# Nanobody variants against a YCII-related domain

The target is a YCII-related domain-containing protein, possibly represented here by a single domain.

Target sequence: MTTDGKVAAQRYLISFDDGAMDSIPEEDLPSVGEAAHKVLRDAKAAGVWIFGCGVGRQQSTIVATDGTITAGPVQETKAVIGGFSIIEVSSREEAHIWAARFAAACRCAQEVREIMFDPES

Starting nanobody (VHH): EVQLVESGGGLVQPGGSLRLSCAASGRIDSFMRLAWYRQAPGKGRELVAGISSGGYLRYADSVKGRFTISRDNAKNTLYLQMNSLRPEDTAVYYCAAAEIKGFSGSGGYIEVIFYWGQGTLVTVSS

Computed backbone of the complex, before any changes:
């Protein structure tokens, strides 16, 4: 992670589960979206934004190693991603600061996980 | 596109019961939020009861304990069971569906498309 003479940036996945926003009244959803957009724009302006999106509510499909397709989710699934962001920051503390802003804007808790470095990515 | 048609309204005595139904022309997607709204003469439209795609229930304070919202995805139908009806419940009742798209995670684009039925009249009087 460390580069020549500089602290290496690390990528973090910030996510929430499908259903986490179910208690938000429909009439509030546009303002929640705008608040989250503000955090996104600030992250872009700070140079830390990589990518992020909602994952559409849908019946998922499972593609097996032999190419067989079945309806998802897998029976053992405990949580389905509802939305996520990927940011690149210099510390886990900085990632938590951004995640706190997203949590407030989205009105739901955000799970933060470090993304493994892969030079092919 | 979803089209919604309400039925089951009518005249009922105070203390009585009615069951409203809302049939969708497509299917009520398990991912849509569904709700009943009502509008009394001279008043604005207000939420009565709602059910989220994940089953989270909301009720107006004035109907809690008396009304029950439910859905049957196989029949593509939303229901409102109304018990212990009062004259104040007199209104046109509307079925509504909210299609929520573009759930951007921490990036925050949310698009909400509302579909409304034409309404069914409920009159509660002696």
């Amino acid at each position: 992670m460390t580069t020549d003479g500089k602290v290496a940036a690390q990528r973090y996945l910030i996510s929430f589960d499908d259903g986490a926003m179910d208690s938000i009244p429909e009439e509030d959803l546009p303002s929640v979206g705008e608040a989250a957009h503000k955090v996104l724009r600030d992250a872009k302006a700070a140079g830390v934004w990589i990518f992020g999106c909602g994952v559409g509510r849908q019946q998922s499909t499972i593609v097996a190693t032999d190419g067989t397709i079945t309806a998802g989710p897998v029976q053992e699934t405990k949580a389905v991603i509802g939305g996520f962001s990927i940011i690149e920051v210099s510390s886990r503390e900085e990632a938590h600061i951004w995640a706190a802003r997203f949590a407030a804007a989205c009105r739901c808790a955000q799970e933060v996980r470090e993304i493994m470095f892969d030079p092919e990515s | 596109e979803v089209q919604l048609v309400e039925s089951g309204g009518g005249l009922v005595q105070p203390g009585g019961s009615l069951r409203l139904s809302c049939a969708a022309s497509g299917r009520i997607d398990s991912f849509m939020r569904l709700a009943w709204y009502r509008q009394a003469p001279g008043k604005g439209r207000e939420l009565v009861a709602g059910i989220s795609s994940g089953g989270y229930l909301r009720y107006a304070d004035s109907v809690k304990g008396r009304f029950t919202i439910s859905r049957d995805n196989a029949k593509n139908t939303l229901y409102l069971q109304m018990n212990s009806l009062r004259p104040e419940d007199t209104a046109v009742y509307y079925c509504a569906a909210a299609e929520i798209k573009g759930f951007s995670g921490s990036g925050g684009y949310i698009e909400v498309i509302f579909y409304w039925g034409q309404g069914t009249l409920v009159t509660v009087s002696s």

The site on the target includes a loop carrying Asp18, Met21 and Asp22, a helix carrying Glu26, Leu29 and His37, and a strand running from Gly52 to Gly54. Target Phe16, Arg57, Phe84, Ser85, Phe102 and Cys106 also line it.

All structures and effects on binding described here come from computer models, and none has been measured. Numbering is sequential along each chain and follows no antibody scheme. Residues belong to the nanobody unless identified as the target's. Each trial is compared with the working design, the best variant up to that point.

## The target's acidic edge and neighboring strands

Problem 1. In CDR1, Phe31 rests against target Arg57 and Gln58, while Arg33 hydrogen-bonds to the backbone of target Met21 and Ile24 and forms a salt bridge with target Glu26. Gly107 in CDR3 grazes target Ala36, His37 and Leu40. What do p.Phe31Tyr, p.Arg33His and p.Gly107Tyr do together?

Solution. They are predicted to weaken binding, so the starting sequence remains the working design. The variant cannot be placed reliably, leaving its contacts unknown. Shorter, mostly neutral histidine may fail to replace arginine, although any of the mutations could contribute.

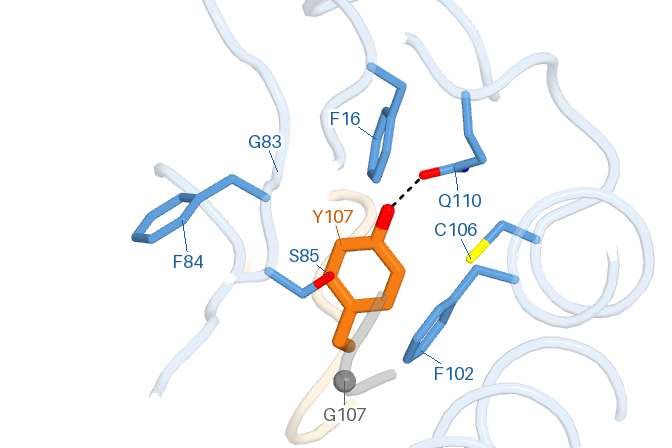
The mutation p.Gly107Tyr, with the old residue in gray, the new in orange, and target residues including Phe16, Phe84 and Phe102 in blue. These views use one predicted model apiece and draw its polar contacts as dashes; the text follows the consensus of the predictions, so the two can differ.

Problem 2. Arg33 grips the target loop and Glu26, Tyr56 in CDR2 lies against target Asp22 and Ser23, and Gly105 in CDR3 skims the target strands. How does a variant with p.Arg33Tyr, p.Tyr56Thr and p.Gly105Thr compare?

Solution. It is a poorer predicted binder and is set aside. No dependable pose emerges. Losing the positive charge at position 33 is again a plausible cause, but it is not tested separately here.

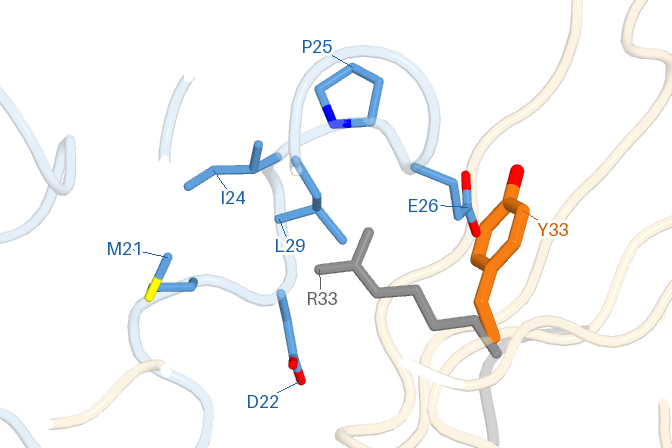
The mutation p.Arg33Tyr, overlaid on the earlier design's pose, with target Met21, Asp22, Ile24 and Glu26.

Problem 3. In CDR3, Ser104 brushes target Phe16, Cys53 and Gly54, and Ser106 hydrogen-bonds to target Ser85 and contacts target Phe102. What follows from p.Ser104Leu and p.Ser106Asn?

Solution. Predicted binding is about the same, and the working design stays. Leu104 meets target Met21. Asn106 keeps the serine's partners and adds packing against target Phe84 and hydrogen bonds to target Gln110 and the target Ile14 backbone, while Phe31 loses target Gln58. The cost of stripping water from polar groups may cancel the gains.

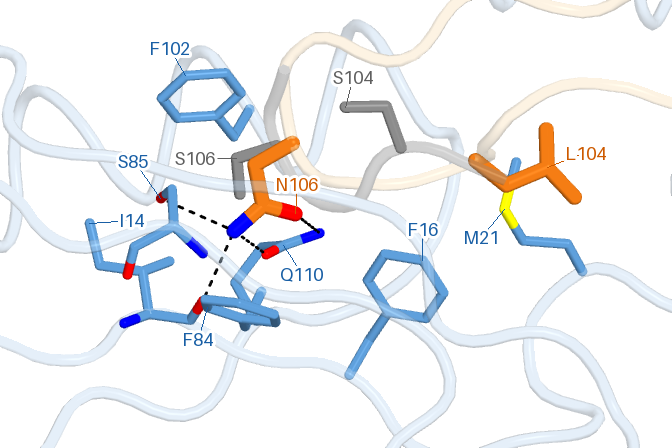
The mutations p.Ser106Asn and p.Ser104Leu with target Ile14, Met21, Phe84, Ser85 and Gln110.

Problem 4. Phe103 in CDR3 touches target Met21 and pairs backbone to backbone with target Gly54. Tyr56 covers target Asp22 and Ser23, and Ser104 sits lightly on the target strands. What is the effect of p.Tyr56Arg, p.Phe103Leu and p.Ser104Thr?

Solution. The set is predicted to destabilize the complex and is dropped. Its pose is too uncertain for contacts to explain the result or single out a mutation.

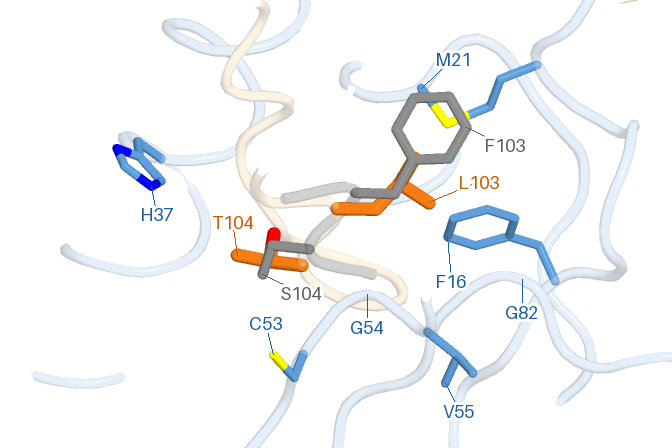
The mutations p.Phe103Leu and p.Ser104Thr with target Phe16, Met21, Cys53 and Gly54.

Problem 5. Arg58 in CDR2 leans on target Pro25 and forms a salt bridge with target Glu26. What happens with p.Arg58Gln alone?

Solution. This mutation is predicted to weaken binding, so Arg58 stays. The new contacts cannot be assigned. Glutamine can donate hydrogen bonds but is shorter and uncharged, which suggests that the salt bridge matters.

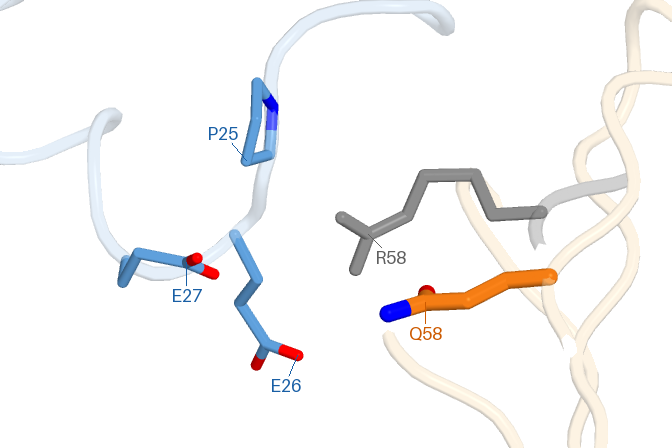
The mutation p.Arg58Gln beside target Pro25, Glu26 and Glu27.

Problem 6. Ser52 in CDR2 hydrogen-bonds to target Asp22, Tyr56 lies over the same loop, and Phe103 contacts target Met21 and Gly54. How do p.Ser52Thr, p.Tyr56His and p.Phe103Ala fare?

Solution. Predicted binding hardly moves, and none is kept. Thr52 preserves the hydrogen bond and His56 the packing, probably because they still offer a hydroxyl and a flat ring. Ala103 only grazes target Cys53 and Gly54, hinting that the phenyl ring contributes little in this design.

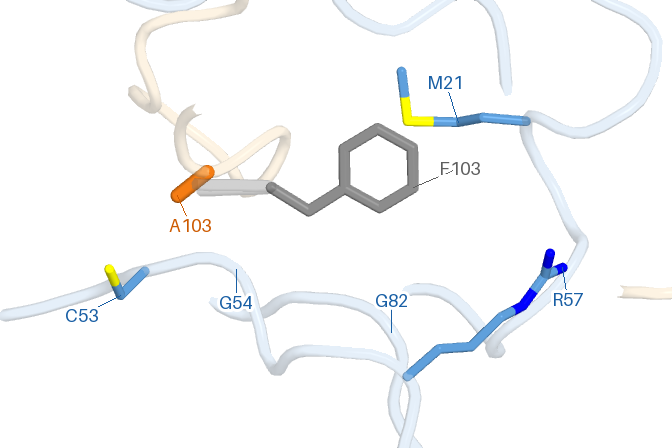
The mutation p.Phe103Ala with target Met21, Cys53 and Gly54.

## Around target Arg57 and His37

Problem 7. Met32 in CDR1 has no consistent contact with the target. What does p.Met32Asp do?

Solution. It is predicted to strengthen binding and enters the working design. Asp32 forms a salt bridge with target Arg57, and Arg33 gains a hydrogen bond to the backbone of target Asp22. Phe31 no longer rests on target Arg57 and Gln58, so an opposite charge appears to suit this spot better than the aromatic contact did.

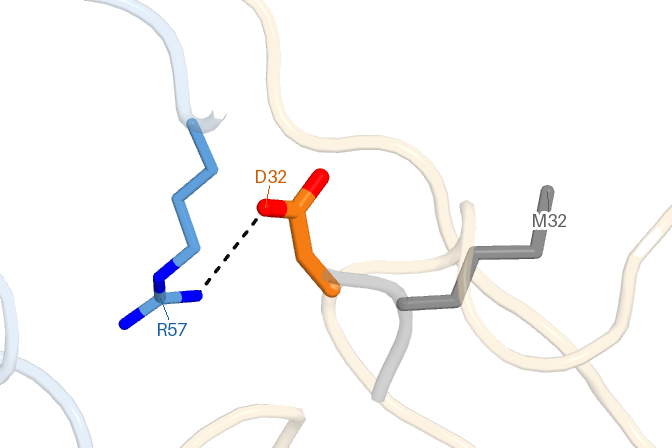
The mutation p.Met32Asp beside target Arg57.

Problem 8. Gly107 and Gly108 in CDR3 make only glancing contacts, including with target Gly33 and Ala36. What comes of p.Gly107Trp and p.Gly108Tyr?

Solution. The variant is a comparable predicted binder, and the glycines stay. Trp107 lies against target Cys53, and the Tyr108 backbone hydrogen-bonds to target His37. Reshaping the loop around large rings may cost as much as these contacts return.

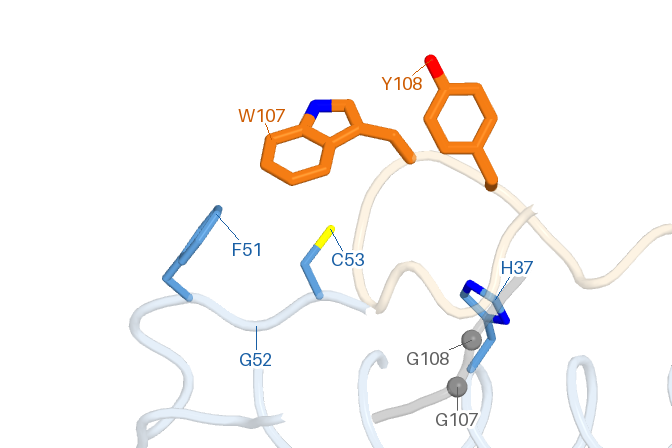
The mutations p.Gly107Trp and p.Gly108Tyr with target His37, Phe51, Gly52 and Cys53, the old binder overlaid on the new pose.

## Target Glu26 and the loop before it

Problem 9. Arg58 engages target Pro25 and Glu26, whereas Ala35 in CDR1 and Gly102 in CDR3 have no regular target partner. How do p.Ala35Ile, p.Arg58Tyr and p.Gly102Thr affect the complex?

Solution. They are predicted to destabilize it and are discarded. No trustworthy pose is available. Tyrosine cannot supply arginine's charge, a likely handicap, though the other mutations could also distort the nanobody's loops.

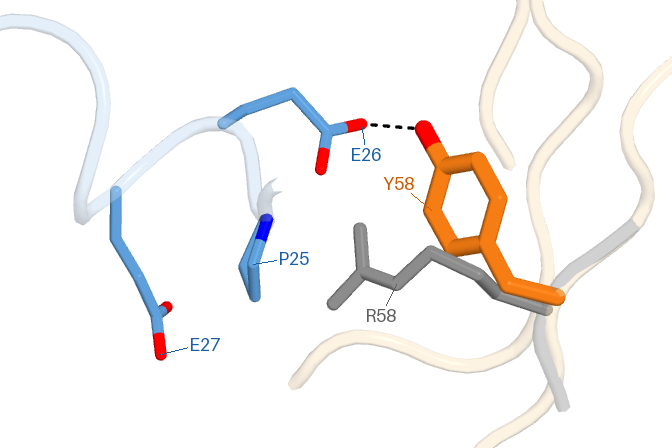
The mutation p.Arg58Tyr beside target Pro25, Glu26 and Glu27.

Problem 10. Arg58 pairs with target Glu26, and Phe103 now just skims target Gly52 to Gly54. Where do p.Arg58Thr and p.Phe103Tyr leave the design?

Solution. The result is a far poorer predicted binder, with no reliable placement, and it is not kept. Position 103 accepts alanine in trial 6, so suspicion falls on short, neutral Thr58, although Tyr103 may add its own penalty.

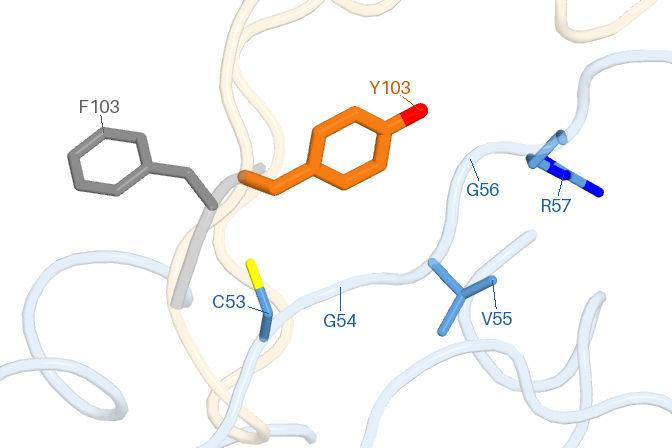
The mutation p.Phe103Tyr along target Cys53 to Arg57.

Problem 11. Arg33 hydrogen-bonds to the backbone of target Met21, Asp22 and Ile24 and pairs with target Glu26. What does p.Arg33His do by itself?

Solution. It is predicted to weaken binding greatly, so Arg33 stays. The variant's contacts are uncertain, but the effect belongs to this position alone. Histidine probably lacks the reach and charge to engage both the loop's carbonyls and the glutamate.

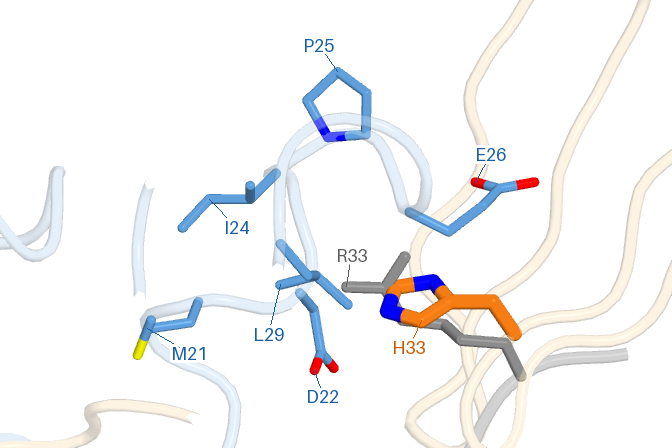
The mutation p.Arg33His with target Met21, Asp22, Ile24 and Glu26.

Problem 12. Gly54 in CDR2 lightly touches target Asp22, and Ala98 in CDR3 makes no lasting target contact. What results from p.Gly54Asn and p.Ala98Ile?

Solution. The pair is predicted to stabilize the complex greatly, and both join the working design. Asn54 hydrogen-bonds to target Asp18 and Asp22. Ile98 and Val112 now press against target Glu26, while Arg58 loses its contact with target Pro25. An amide donor suits the aspartates, and nonpolar packing may shield the glutamate's salt bridges from water, but each mutation's share is unknown.

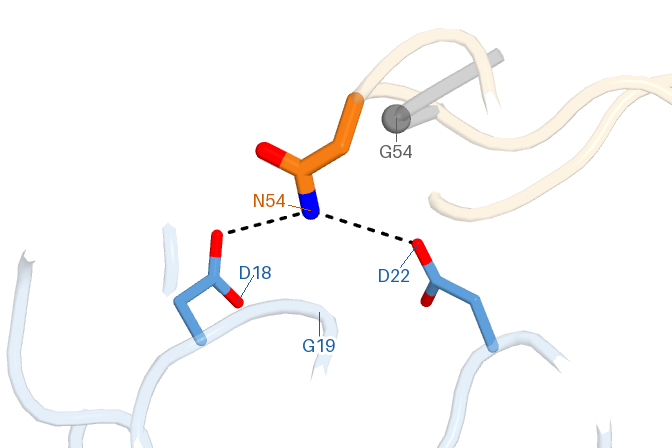
The mutation p.Gly54Asn with target Asp18, Gly19 and Asp22.

## The CDR3 tip and CDR2

Problem 13. Phe103 now rests on target His37, and Gly105 brushes the target strands. What is the outcome of p.Phe103Leu and p.Gly105Met?

Solution. Predicted binding is essentially unchanged, and neither is adopted. Leu103 grazes target Gly54, and Met105 sits loosely by target His37, Leu40, Cys53 and Gly54. Neither side chain seems to fit snugly enough to add anything.

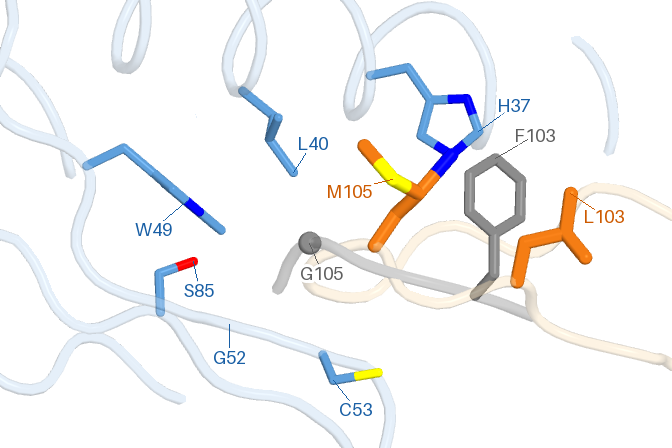
The mutations p.Gly105Met and p.Phe103Leu with target His37, Leu40, Trp49 and Cys53.

Problem 14. Asn54 bonds to target Asp18 and Asp22, while Ser106 has only faint contact with target Phe84, Ser85, Phe102 and Cys106. How do p.Asn54Gln and p.Ser106Leu compare?

Solution. They give a similar predicted binder, leaving the working design as it is. Gln54 keeps the hydrogen bond to target Asp18 only, and Leu106 finds no stable partner. Either amide may therefore serve at position 54.

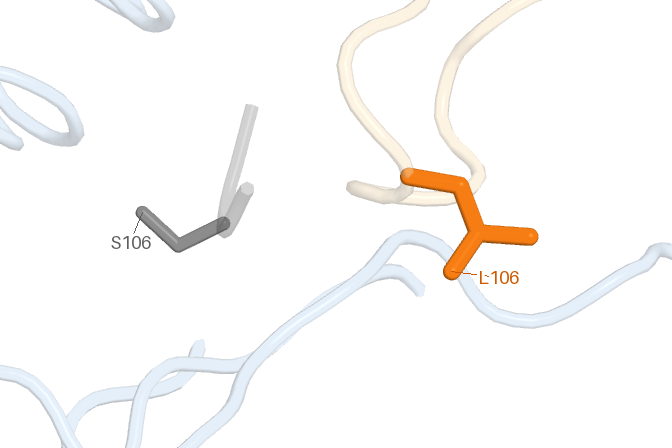
The mutation p.Ser106Leu, with the old binder overlaid on the new pose and no target residue near enough to draw.

Problem 15. Ser53 in CDR2 touches and hydrogen-bonds to target Arg57. In CDR3, Ser104 grazes target His37 and Cys53, and Tyr109 grazes target Pro30 and Gly33. What do p.Ser53Ala, p.Ser104Phe and p.Tyr109Gly do?

Solution. Together they are predicted to strengthen binding, and all are carried forward. Phe104 settles against target Ala36, Gly52, Cys53 and Phe102. Phe103 gains packing against target Gly54 and Cys106, and its backbone bonds to target His37. Ala53 still touches target Arg57 without the hydrogen bond, and Gly109 brushes target His37. Burial of the new ring is a plausible explanation, perhaps helped by glycine's flexibility, but no mutation is isolated.

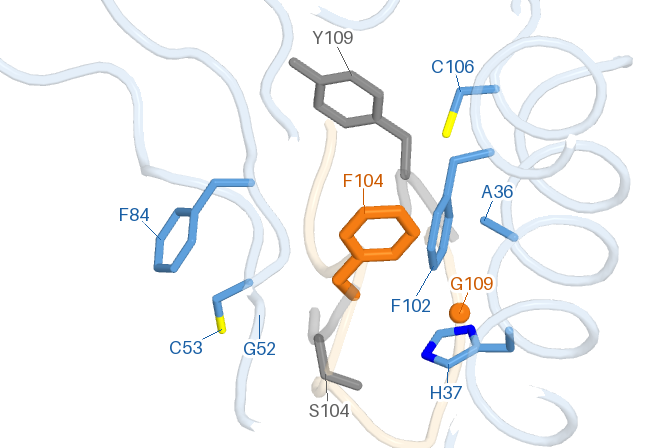
The mutations p.Ser104Phe and p.Tyr109Gly with target Ala36, His37, Gly52, Cys53 and Phe102.

## The whole interface

The best design overall: EVQLVESGGGLVQPGGSLRLSCAASGRIDSFDRLAWYRQAPGKGRELVAGISANGYLRYADSVKGRFTISRDNAKNTLYLQMNSLRPEDTAVYYCAAIEIKGFFGSGGGIEVIFYWGQGTLVTVSS

It carries p.Met32Asp, p.Ser53Ala, p.Gly54Asn, p.Ala98Ile, p.Ser104Phe and p.Tyr109Gly. It is a far better predicted binder than the start, and its interface is modelled with confidence.

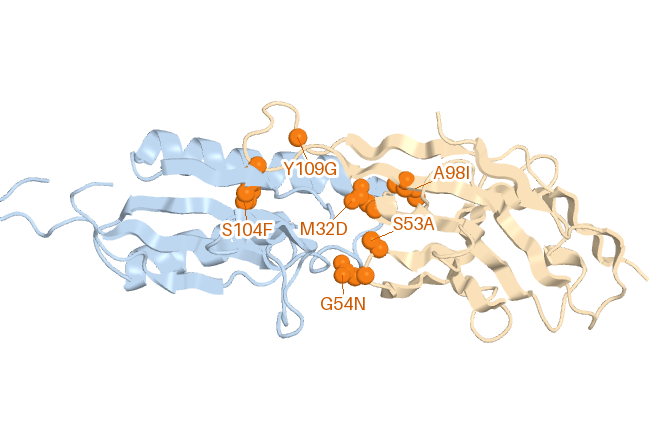
The final complex, with the target in pale blue, the binder in pale orange, and side chains that differ from the start as orange spheres.

The predictions favor arginines at positions 33 and 58 facing target Glu26, with nonpolar Ile98, Ile100, Ile110, Val112 and Phe114 covering the target helix around Glu26 and Leu29. The target's acidic loop appears to suit a hydroxyl at 52, an amide at 54 and a ring at 56. Aspartate is favored at 32, although its salt bridge to target Arg57 is not among the final contacts. Phenylalanines at 103 and 104, accompanied by Ala53 and Gly109, cover the largely nonpolar surface by the target strands.

Above all, the predictions argue against replacing Arg33 or Arg58, since every variant lacking either fares worse. They also give no reason to add bulk at positions 105 to 108, where no set containing a larger side chain improves predicted binding, even when new contacts form.